Designing a nanobody against a TubC docking domain-containing protein

How does a binder cover a surface that is both oily and acidic? This site on the TubC N-terminal docking domain-containing protein from Bacillaceae mixes nonpolar side chains with carboxylates, which are costly to bury without polar partners. All structures and binding outcomes here are computed predictions, not assay results.

Target: MISQLLNEMYHLNIQLNIKDEKISLIYEDGVLTNDLKQKIKFNKKYLMKRLVENEIAIKKGFQIYNHGDLYEYRYGLGAFIYIERDLEGKSSAWIANYAKNENKPYKVTMISSNTTFDAAFNKAAGFIDWLNKKNGRRVG

Starting nanobody: QVQLVESGGGLVQAGGSLRLSCAASGFTFDIFLMAWYRQAPGKEREWVAAINLPGLETKYADSVKGRFTISRDNAKNTVYLQMNSLKPEDTAVYYCYVRGPHGYWGQGTQVTVSA

Predicted starting complex, target first:
Amino acid sequence: MISQLLNEMYHLNIQLNIKDEKISLIYEDGVLTNDLKQKIKFNKKYLMKRLVENEIAIKKGFQIYNHGDLYEYRYGLGAFIYIERDLEGKSSAWIANYAKNENKPYKVTMISSNTTFDAAFNKAAGFIDWLNKKNGRRVG
Amino acid sequence: QVQLVESGGGLVQAGGSLRLSCAASGFTFDIFLMAWYRQAPGKEREWVAAINLPGLETKYADSVKGRFTISRDNAKNTVYLQMNSLKPEDTAVYYCYVRGPHGYWGQGTQVTVSA
């Protein structure tokens, strides 16, 4: 699982960067074992894809948890958009609304269920774009 | 500091039931996916059941559908796994998993199902 591999690298202070469609690693001597190096090499394509996806989401205004397992966008008081990868690699997106001081939403609206990440992200991003146009414009 | 403590494992005869609990402390996890995994001797750790925020989607491995039920109590920071109609092949160490900011694992609880 890509999130688990990224988390392992995070805890070892191995910094992973993309430059010119190549992965570069910054790390202290002794932390990058041969086994870990092989995992990174084997998963290079998926790691690069995740880092690009996460960069795009951050630029859109999402907060990211656990290296892209959950994405959160707050659009109002108690109003959130989530994108989540499940444990089988499918993604879902939904809107959650909370009353003041409640930790359970009073309303959940599914935007996308059991799709690719790209499909779920595009639907969530579309809703954000719609909100920004609604809030930033009057009918003219 | 994050801690996950599983309980409720034990020895049970085939056809029996057990209820596993996992109590989390050290953070509020009400927006994070929670899951149970298991690992039998000589096998890789495998996913069993997951429940997401706010308990709207529950998902199960095919091998446990209809027999196991995952639930969560956000007020108690606790996730549960109700295991019914247990089979010898359900014998494993069961691990609680909470995604949180970085993913957290419990130490595991043994479930043994005798024929």
């Amino acid at each position: 699982m890509i999130s688990q591999l990224l988390n392992e690298m995070y805890h070892l202070n191995i910094q992973l960067n993309i430059k010119d469609e190549k992965i570069s690693l910054i790390y202290e001597d002794g932390v990058l074992t041969n086994d870990l190096k092989q995992k990174i090499k084997f998963n290079k394509k998926y790691l690069m894809k995740r880092l690009v996806e996460n960069e795009i989401a951050i630029k859109k205004g999402f907060q990211i948890y656990n290296h892209g397992d959950l994405y959160e966008y707050r659009y109002g008081l108690g109003a959130f958009i989530y994108i989540e990868r499940d444990l089988e690699g499918k993604s879902s997106a939904w809107i959650a609304n909370y009353a003041k001081n409640e930790n359970k939403p009073y309303k959940v609206t599914m935007i996308s269920s059991n799709t690719t990440f790209d499909a779920a992200f595009n639907k969530a991003a579309g809703f954000i774009d719609w909100l920004n146009k609604k809030n930033g414009r009057r009918v003219g | 500091q994050v801690q996950l403590v599983e309980s409720g494992g034990g020895l049970v005869q085939a056809g029996g039931s057990l209820r596993l609990s996992c109590a989390a402390s050290g953070f509020t996890f009400d927006i994070f996916l929670m899951a149970w995994y298991r690992q039998a001797p000589g096998k890789e750790r495998e996913w069993v059941a997951a429940i997401n925020l706010p308990g709207l989607e529950t998902k199960y491995a095919d091998s446990v559908k209809g027999r196991f039920t995952i639930s969560r109590d956000n007020a108690k920071n606790t996730v549960y796994l109700q295991m019914n109609s247990l089979k010898p092949e359900d014998t494993a160490v069961y691990y609680c998993y909470v995604r949180g900011p970085h993913g957290y694992w419990g130490q595991g609880t043994q479930v043994t199902v005798s024929a």

Numbering runs sequentially along each chain, not by an antibody scheme. Every candidate makes substitutions in the working design, the best nanobody so far.

1. Problem: In CDR3, binder Arg99 forms salt bridges with target Asp69 and Glu84 and hydrogen-bonds to the target's Arg85 backbone. Binder Gly103's backbone bonds to target Asn66. Would you expect p.Arg99Thr with p.Gly103Ile to destabilise the complex? Solution: Yes, it is likely destabilised, and the starting design stays. No reliable pose emerges. Losing arginine's charge pairs is a plausible cause, though isoleucine may contribute.

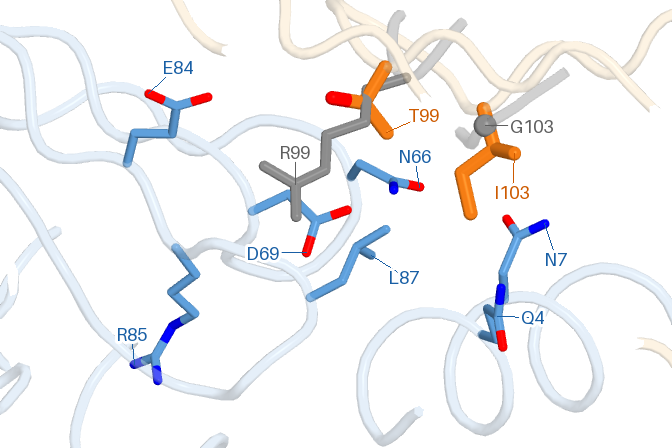
Substitutions p.Arg99Thr and p.Gly103Ile, with old side chains gray, new ones orange, and target residues including Asn66, Asp69 and Glu84 blue. Here and below, any dashes link polar atoms that lie close in one sampled model; the discussion ignores those that don't recur across predictions.

2. Problem: Binder Asp30 in CDR1 rests against target Asn103, and binder Pro54 in CDR2 against target Pro105. For p.Asp30Pro with p.Pro54Val, which way does binding move? Solution: Sharply upward in the prediction, and this becomes the working design. The pose shifts: Pro30 meets target Tyr98, while Val54 nestles against target Trp94, Val108 and Met110. Binder Phe32 trades target Tyr65 for Tyr82. Better nonpolar burial probably helps, but neither substitution is tested alone.

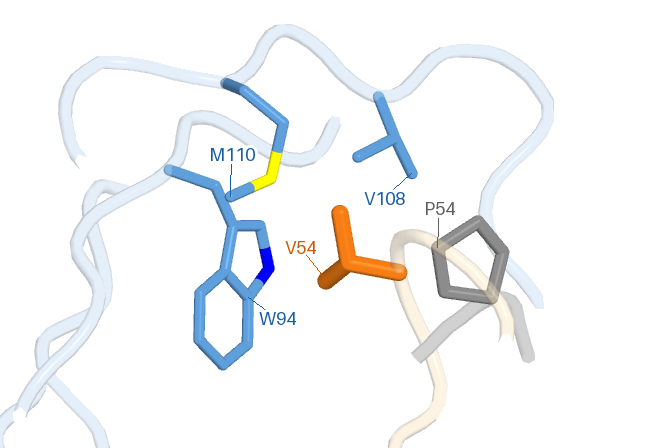
Substitution p.Pro54Val beside target Trp94, Val108 and Met110, with the old binder laid onto the new pose.

3. Problem: Binder Phe27 in CDR1 hydrogen-bonds through its backbone to target Asn103. Binder Leu53 contacts target Pro105, and binder Gly100 grazes target Leu70. Would ordering p.Phe27Tyr, p.Leu53Val and p.Gly100Gln together give you a better binder? Solution: No, a far worse one is predicted, so none is kept. Without a dependable pose, contacts cannot say which loop is responsible.

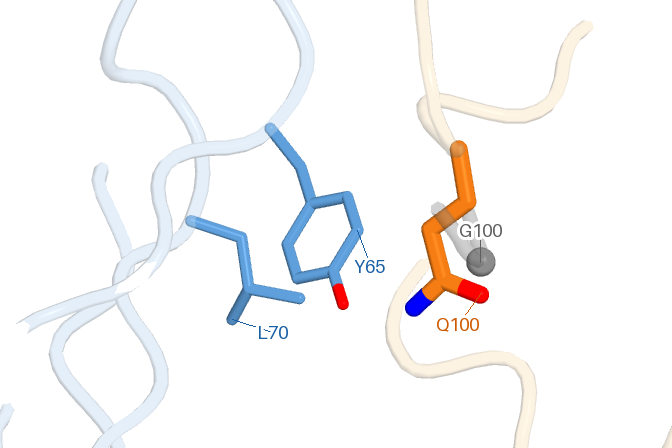
Substitution p.Gly100Gln near target Tyr65 and Leu70.

4. Problem: In CDR1, binder Phe29's backbone bonds to target Asn103, and binder Ala35 just reaches target Leu87. With p.Phe29His and p.Ala35Phe, does the nanobody become less sticky toward the target? Solution: Yes, it is predicted to be much less sticky, and the working design stands. Its placement is uncertain. A phenyl ring may not fit where alanine sits, although histidine could also matter.

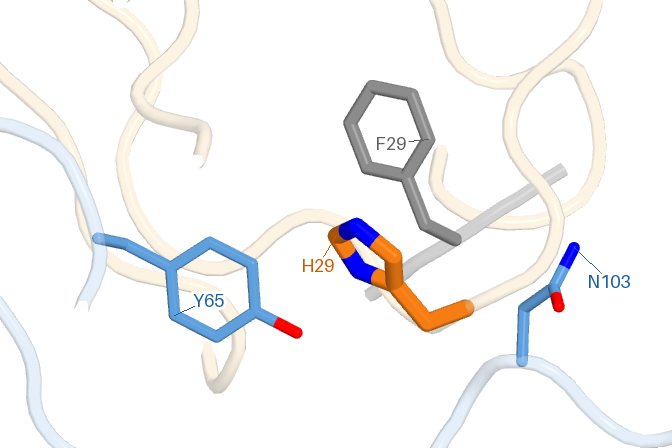
Substitution p.Phe29His near target Tyr65 and Asn103.

5. Problem: Binder Phe32 in CDR1 lies against target Leu70, Tyr82 and Trp94, and binder Pro101 in CDR3 against target Tyr65. Together, p.Phe32Tyr and p.Pro101Met would impair recognition. True? Solution: True, predicted recognition suffers greatly, and both are dropped. No convincing arrangement appears. Burying a hydroxyl among nonpolar groups may be costly, as may losing proline's rigidity.

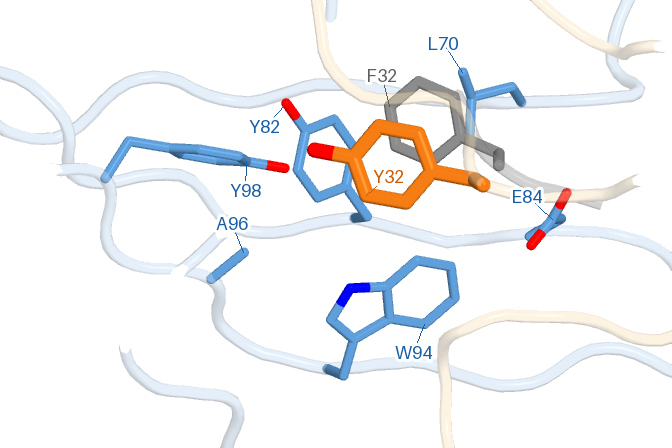
Substitution p.Phe32Tyr, laid onto the earlier pose, among target Leu70, Tyr82 and Trp94.

6. Problem: Binder Glu57 in CDR2 hydrogen-bonds to target Ser113, while binder Tyr97 in CDR3 skims target Asn66 and Asp69. Would you expect p.Glu57His with p.Tyr97Lys to destabilise the complex? Solution: Yes, it is likely much less stable, so neither carries forward. The pose is unresolved, leaving the cause open. Offering lysine near a target aspartate evidently guarantees nothing.

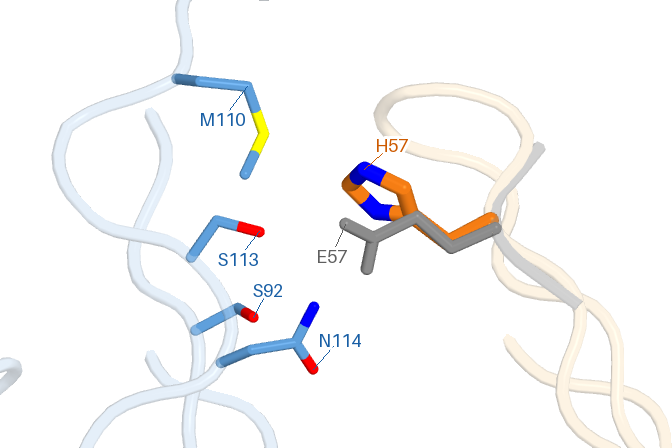
Substitution p.Glu57His, laid onto the earlier pose, near target Ser113 and Asn114.

7. Problem: In CDR2, binder Leu53 touches target Pro105, and binder Val54 covers target Trp94, Val108 and Met110. For p.Leu53Phe with p.Val54Gly, in which direction does binding change? Solution: Steeply downward in the prediction, and the working design holds. No trustworthy pose results. Glycine presumably leaves the nonpolar patch uncovered, though the bulkier neighbour may interfere too.

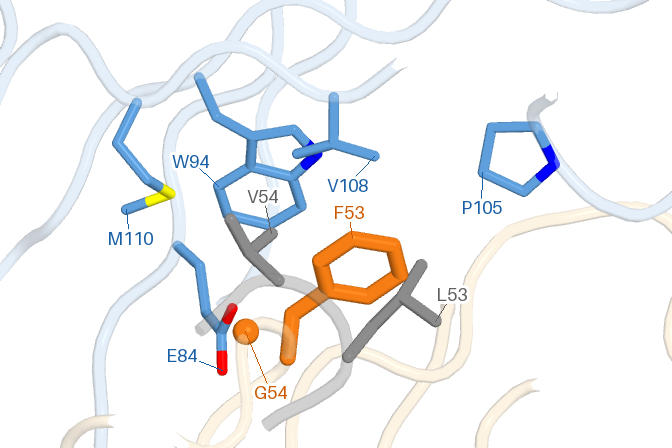
Substitutions p.Leu53Phe and p.Val54Gly with target Trp94, Pro105, Val108 and Met110.

8. Problem: Binder Ile31 in CDR1 brushes target Asn103, and binder Pro101 leans on target Tyr65. Would ordering p.Ile31Gln with p.Pro101Lys give you a better binder? Solution: No, the expected binder is far worse, and both are discarded. The candidate cannot be placed reliably, and the modest old contacts do not explain so large a loss.

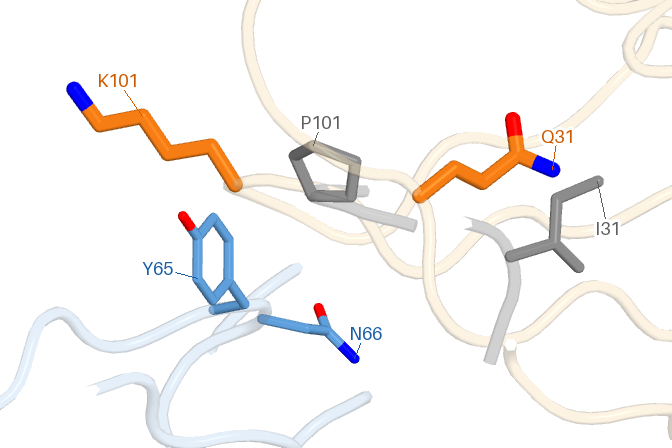
Substitutions p.Ile31Gln and p.Pro101Lys with target Tyr65 and Asn66.

9. Problem: Binder Leu33 in CDR1 contacts target Asp86 and Leu87, its backbone bonding to target Glu84. Binder Lys59 in CDR2 pairs with target Asp86 and Glu88 and bonds to Asn114, while binder Pro101 meets target Tyr65. With p.Leu33Asn, p.Lys59Tyr and p.Pro101Leu, does the nanobody become less sticky? Solution: Yes, far less sticky by prediction, so nothing is retained. There is no credible pose. Removing both salt bridges and nonpolar packing is a likely reason.

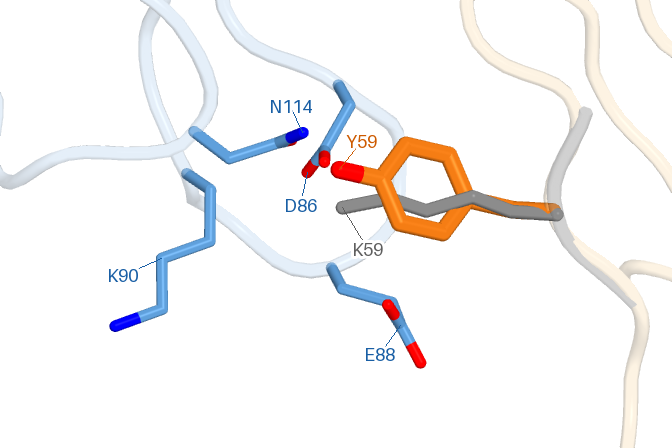
Substitution p.Lys59Tyr, laid onto the earlier pose, near target Asp86, Glu88 and Asn114.

10. Problem: Binder Phe32 sits among target Leu70, Tyr82 and Trp94. Binder Tyr97 lightly touches target Asn66 and Asp69, as binder Gly100 does target Leu70. Combining p.Phe32Ile, p.Tyr97Lys and p.Gly100Arg would impair recognition. True? Solution: True, modelled recognition is severely impaired, and the working design remains. The geometry is undetermined. Losing aromatic packing or glycine's flexibility may outweigh any added attraction to the target's acids.

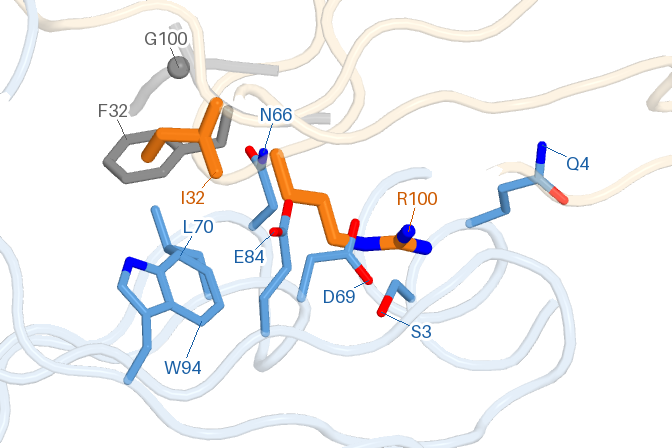
Substitutions p.Phe32Ile and p.Gly100Arg, laid onto the earlier pose, near target Asp69, Leu70 and Trp94.

11. Problem: Binder Phe32 and Val54 both press on target Trp94 and its nonpolar neighbours. Would you expect p.Phe32Trp with p.Val54Thr to destabilise the complex? Solution: Yes, strong destabilisation is predicted, and neither is adopted. No firm pose emerges. Tryptophan may be too large, while threonine, though shaped like valine, brings a hydroxyl to an oily surface.

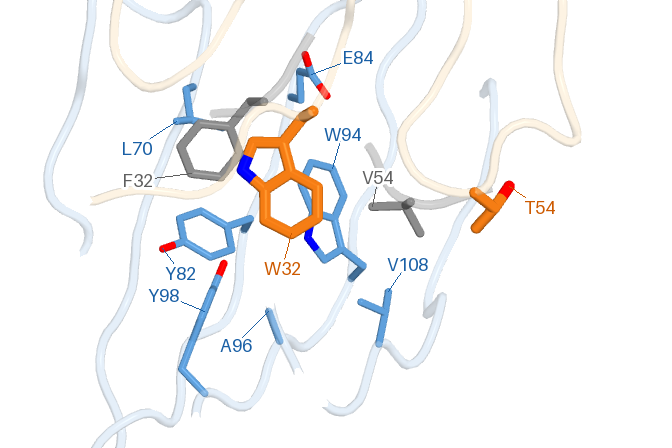
Substitutions p.Phe32Trp and p.Val54Thr with target Leu70, Tyr82, Trp94 and Val108.

12. Problem: Binder Asn52 in CDR2 and Gly103 in CDR3 now lack steady partners, while binder Pro101 contacts target Tyr65. For p.Asn52Arg, p.Pro101Arg and p.Gly103Glu together, which way does binding move? Solution: Upward: predicted binding improves, and all three enter the working design. Arg52 forms a salt bridge with target Glu84, touches Asp86 and bonds to Ser92. Arg101 keeps target Tyr65 and pairs with Glu72. Glu103 bonds to target Asn66 but approaches the like-charged Asp69. The new charge pairs plausibly outweigh that repulsion and the hydrogen bonds lost elsewhere.

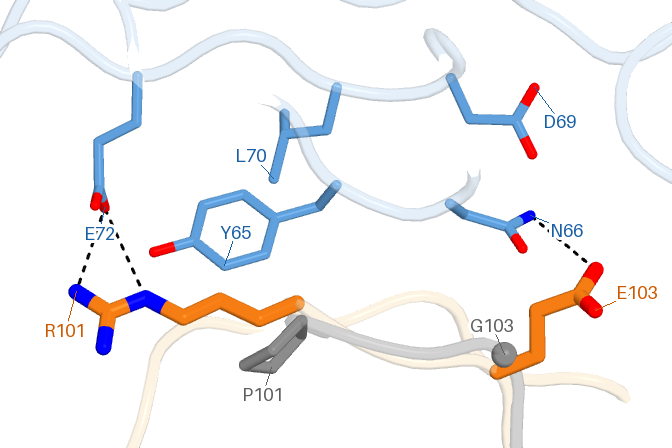
Substitutions p.Pro101Arg and p.Gly103Glu with target Tyr65, Asn66, Asp69 and Glu72.

13. Problem: Binder Phe29 now only grazes target Asn103, and binder Gly55 in CDR2 has no lasting contact. Would ordering p.Phe29Gly with p.Gly55Asp give you a better binder? Solution: Yes, a better one is predicted, and both join the working design. Gly29 merely brushes target Asn103, and Asp55 target Met110. Binder Arg52 exchanges its salt bridge to target Glu84 for hydrogen bonds to Ser113 and Asn114. The substituted residues' contacts explain little, so the benefit may come through loop adjustment.

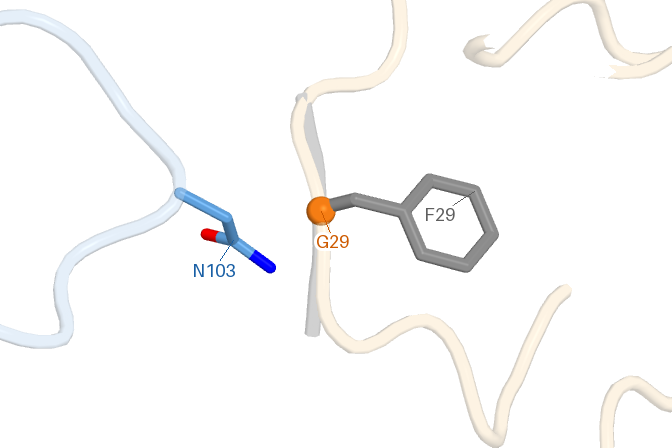
Substitution p.Phe29Gly beside target Asn103.

14. Problem: Binder Pro30 rests on target Tyr98, and binder Val54 on target Trp94, Val108 and Met110. With p.Pro30Tyr and p.Val54Trp, does the nanobody become less sticky? Solution: Yes, it is computed to be less sticky, and both are set aside. Tyr30 adds target Phe80 and Asn103. Trp54 gains target Ser92 and a bond to Glu84 but loses Val108. Binder Arg101 also stops packing against target Glu72. The larger rings perhaps reach farther at the expense of fit.

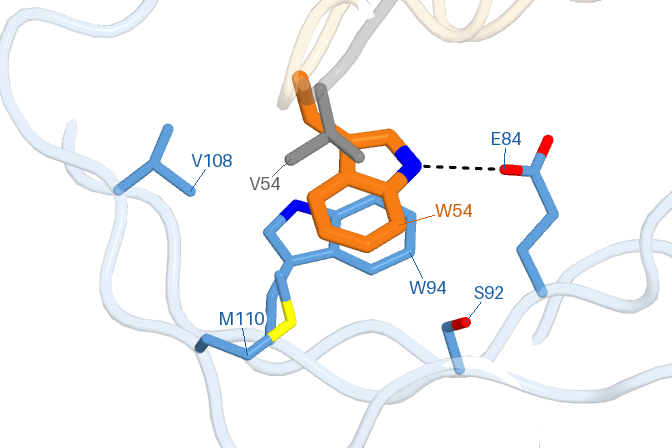
Substitution p.Val54Trp among target Glu84, Ser92, Trp94, Val108 and Met110.

15. Problem: Binder Asp55 scarcely meets target Met110, and binder Gly100 skims target Leu70. Together, p.Asp55Ser and p.Gly100Asn would impair recognition. True? Solution: True, predicted recognition is impaired, and the working design stays. Neither new residue holds a contact. Binder Arg52 returns to target Glu84, abandoning Ser113 and Asn114. Asp55 may therefore help orient Arg52, although losing Gly100 could also matter.

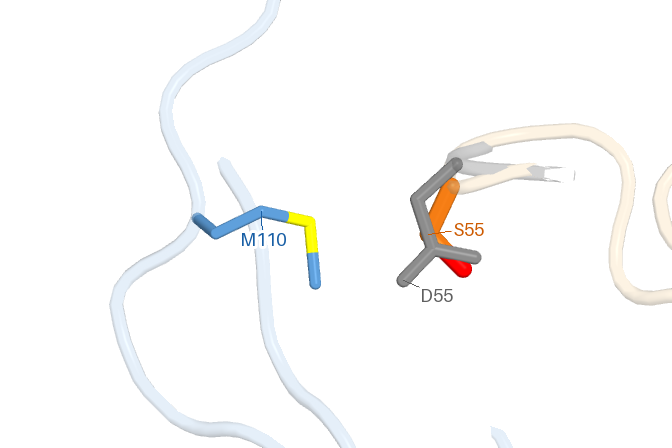
Substitution p.Asp55Ser beside target Met110.

The best design is candidate 13, predicted to bind far better than the start. It carries p.Phe29Gly, p.Asp30Pro, p.Asn52Arg, p.Pro54Val, p.Gly55Asp, p.Pro101Arg and p.Gly103Glu.

Final nanobody: QVQLVESGGGLVQAGGSLRLSCAASGFTGPIFLMAWYRQAPGKEREWVAAIRLVDLETKYADSVKGRFTISRDNAKNTVYLQMNSLKPEDTAVYYCYVRGRHEYWGQGTQVTVSA

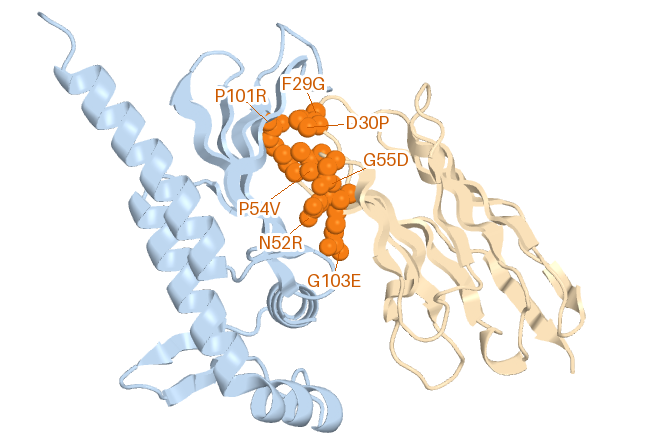
The final complex, with target pale blue, binder pale orange, and side chains that differ from the start as orange spheres.

What does this target want? The predictions favor closely fitted nonpolar side chains: binder Phe32 and Val54 around target Trp94, binder Pro30 on target Tyr98, and binder Leu33, Tyr37, Trp47 and Ala50 around target Leu87.

They also favor long, positive side chains at particular places. Binder Lys59 pairs with target Asp86 and Glu88, binder Arg99 with target Asp69 and Glu84, and binder Arg101 with target Glu72. Binder Arg52 supplies hydrogen bonds to target Ser92, Ser113 and Asn114.

Because substitutions come in groups, lessons about single positions remain inferences. With that caution, the predictions favor keeping binder Gly100, and they disfavor removing the charges at binder positions 59 and 99, placing lysine at 97, or changing the size or polarity of Phe32 and Val54.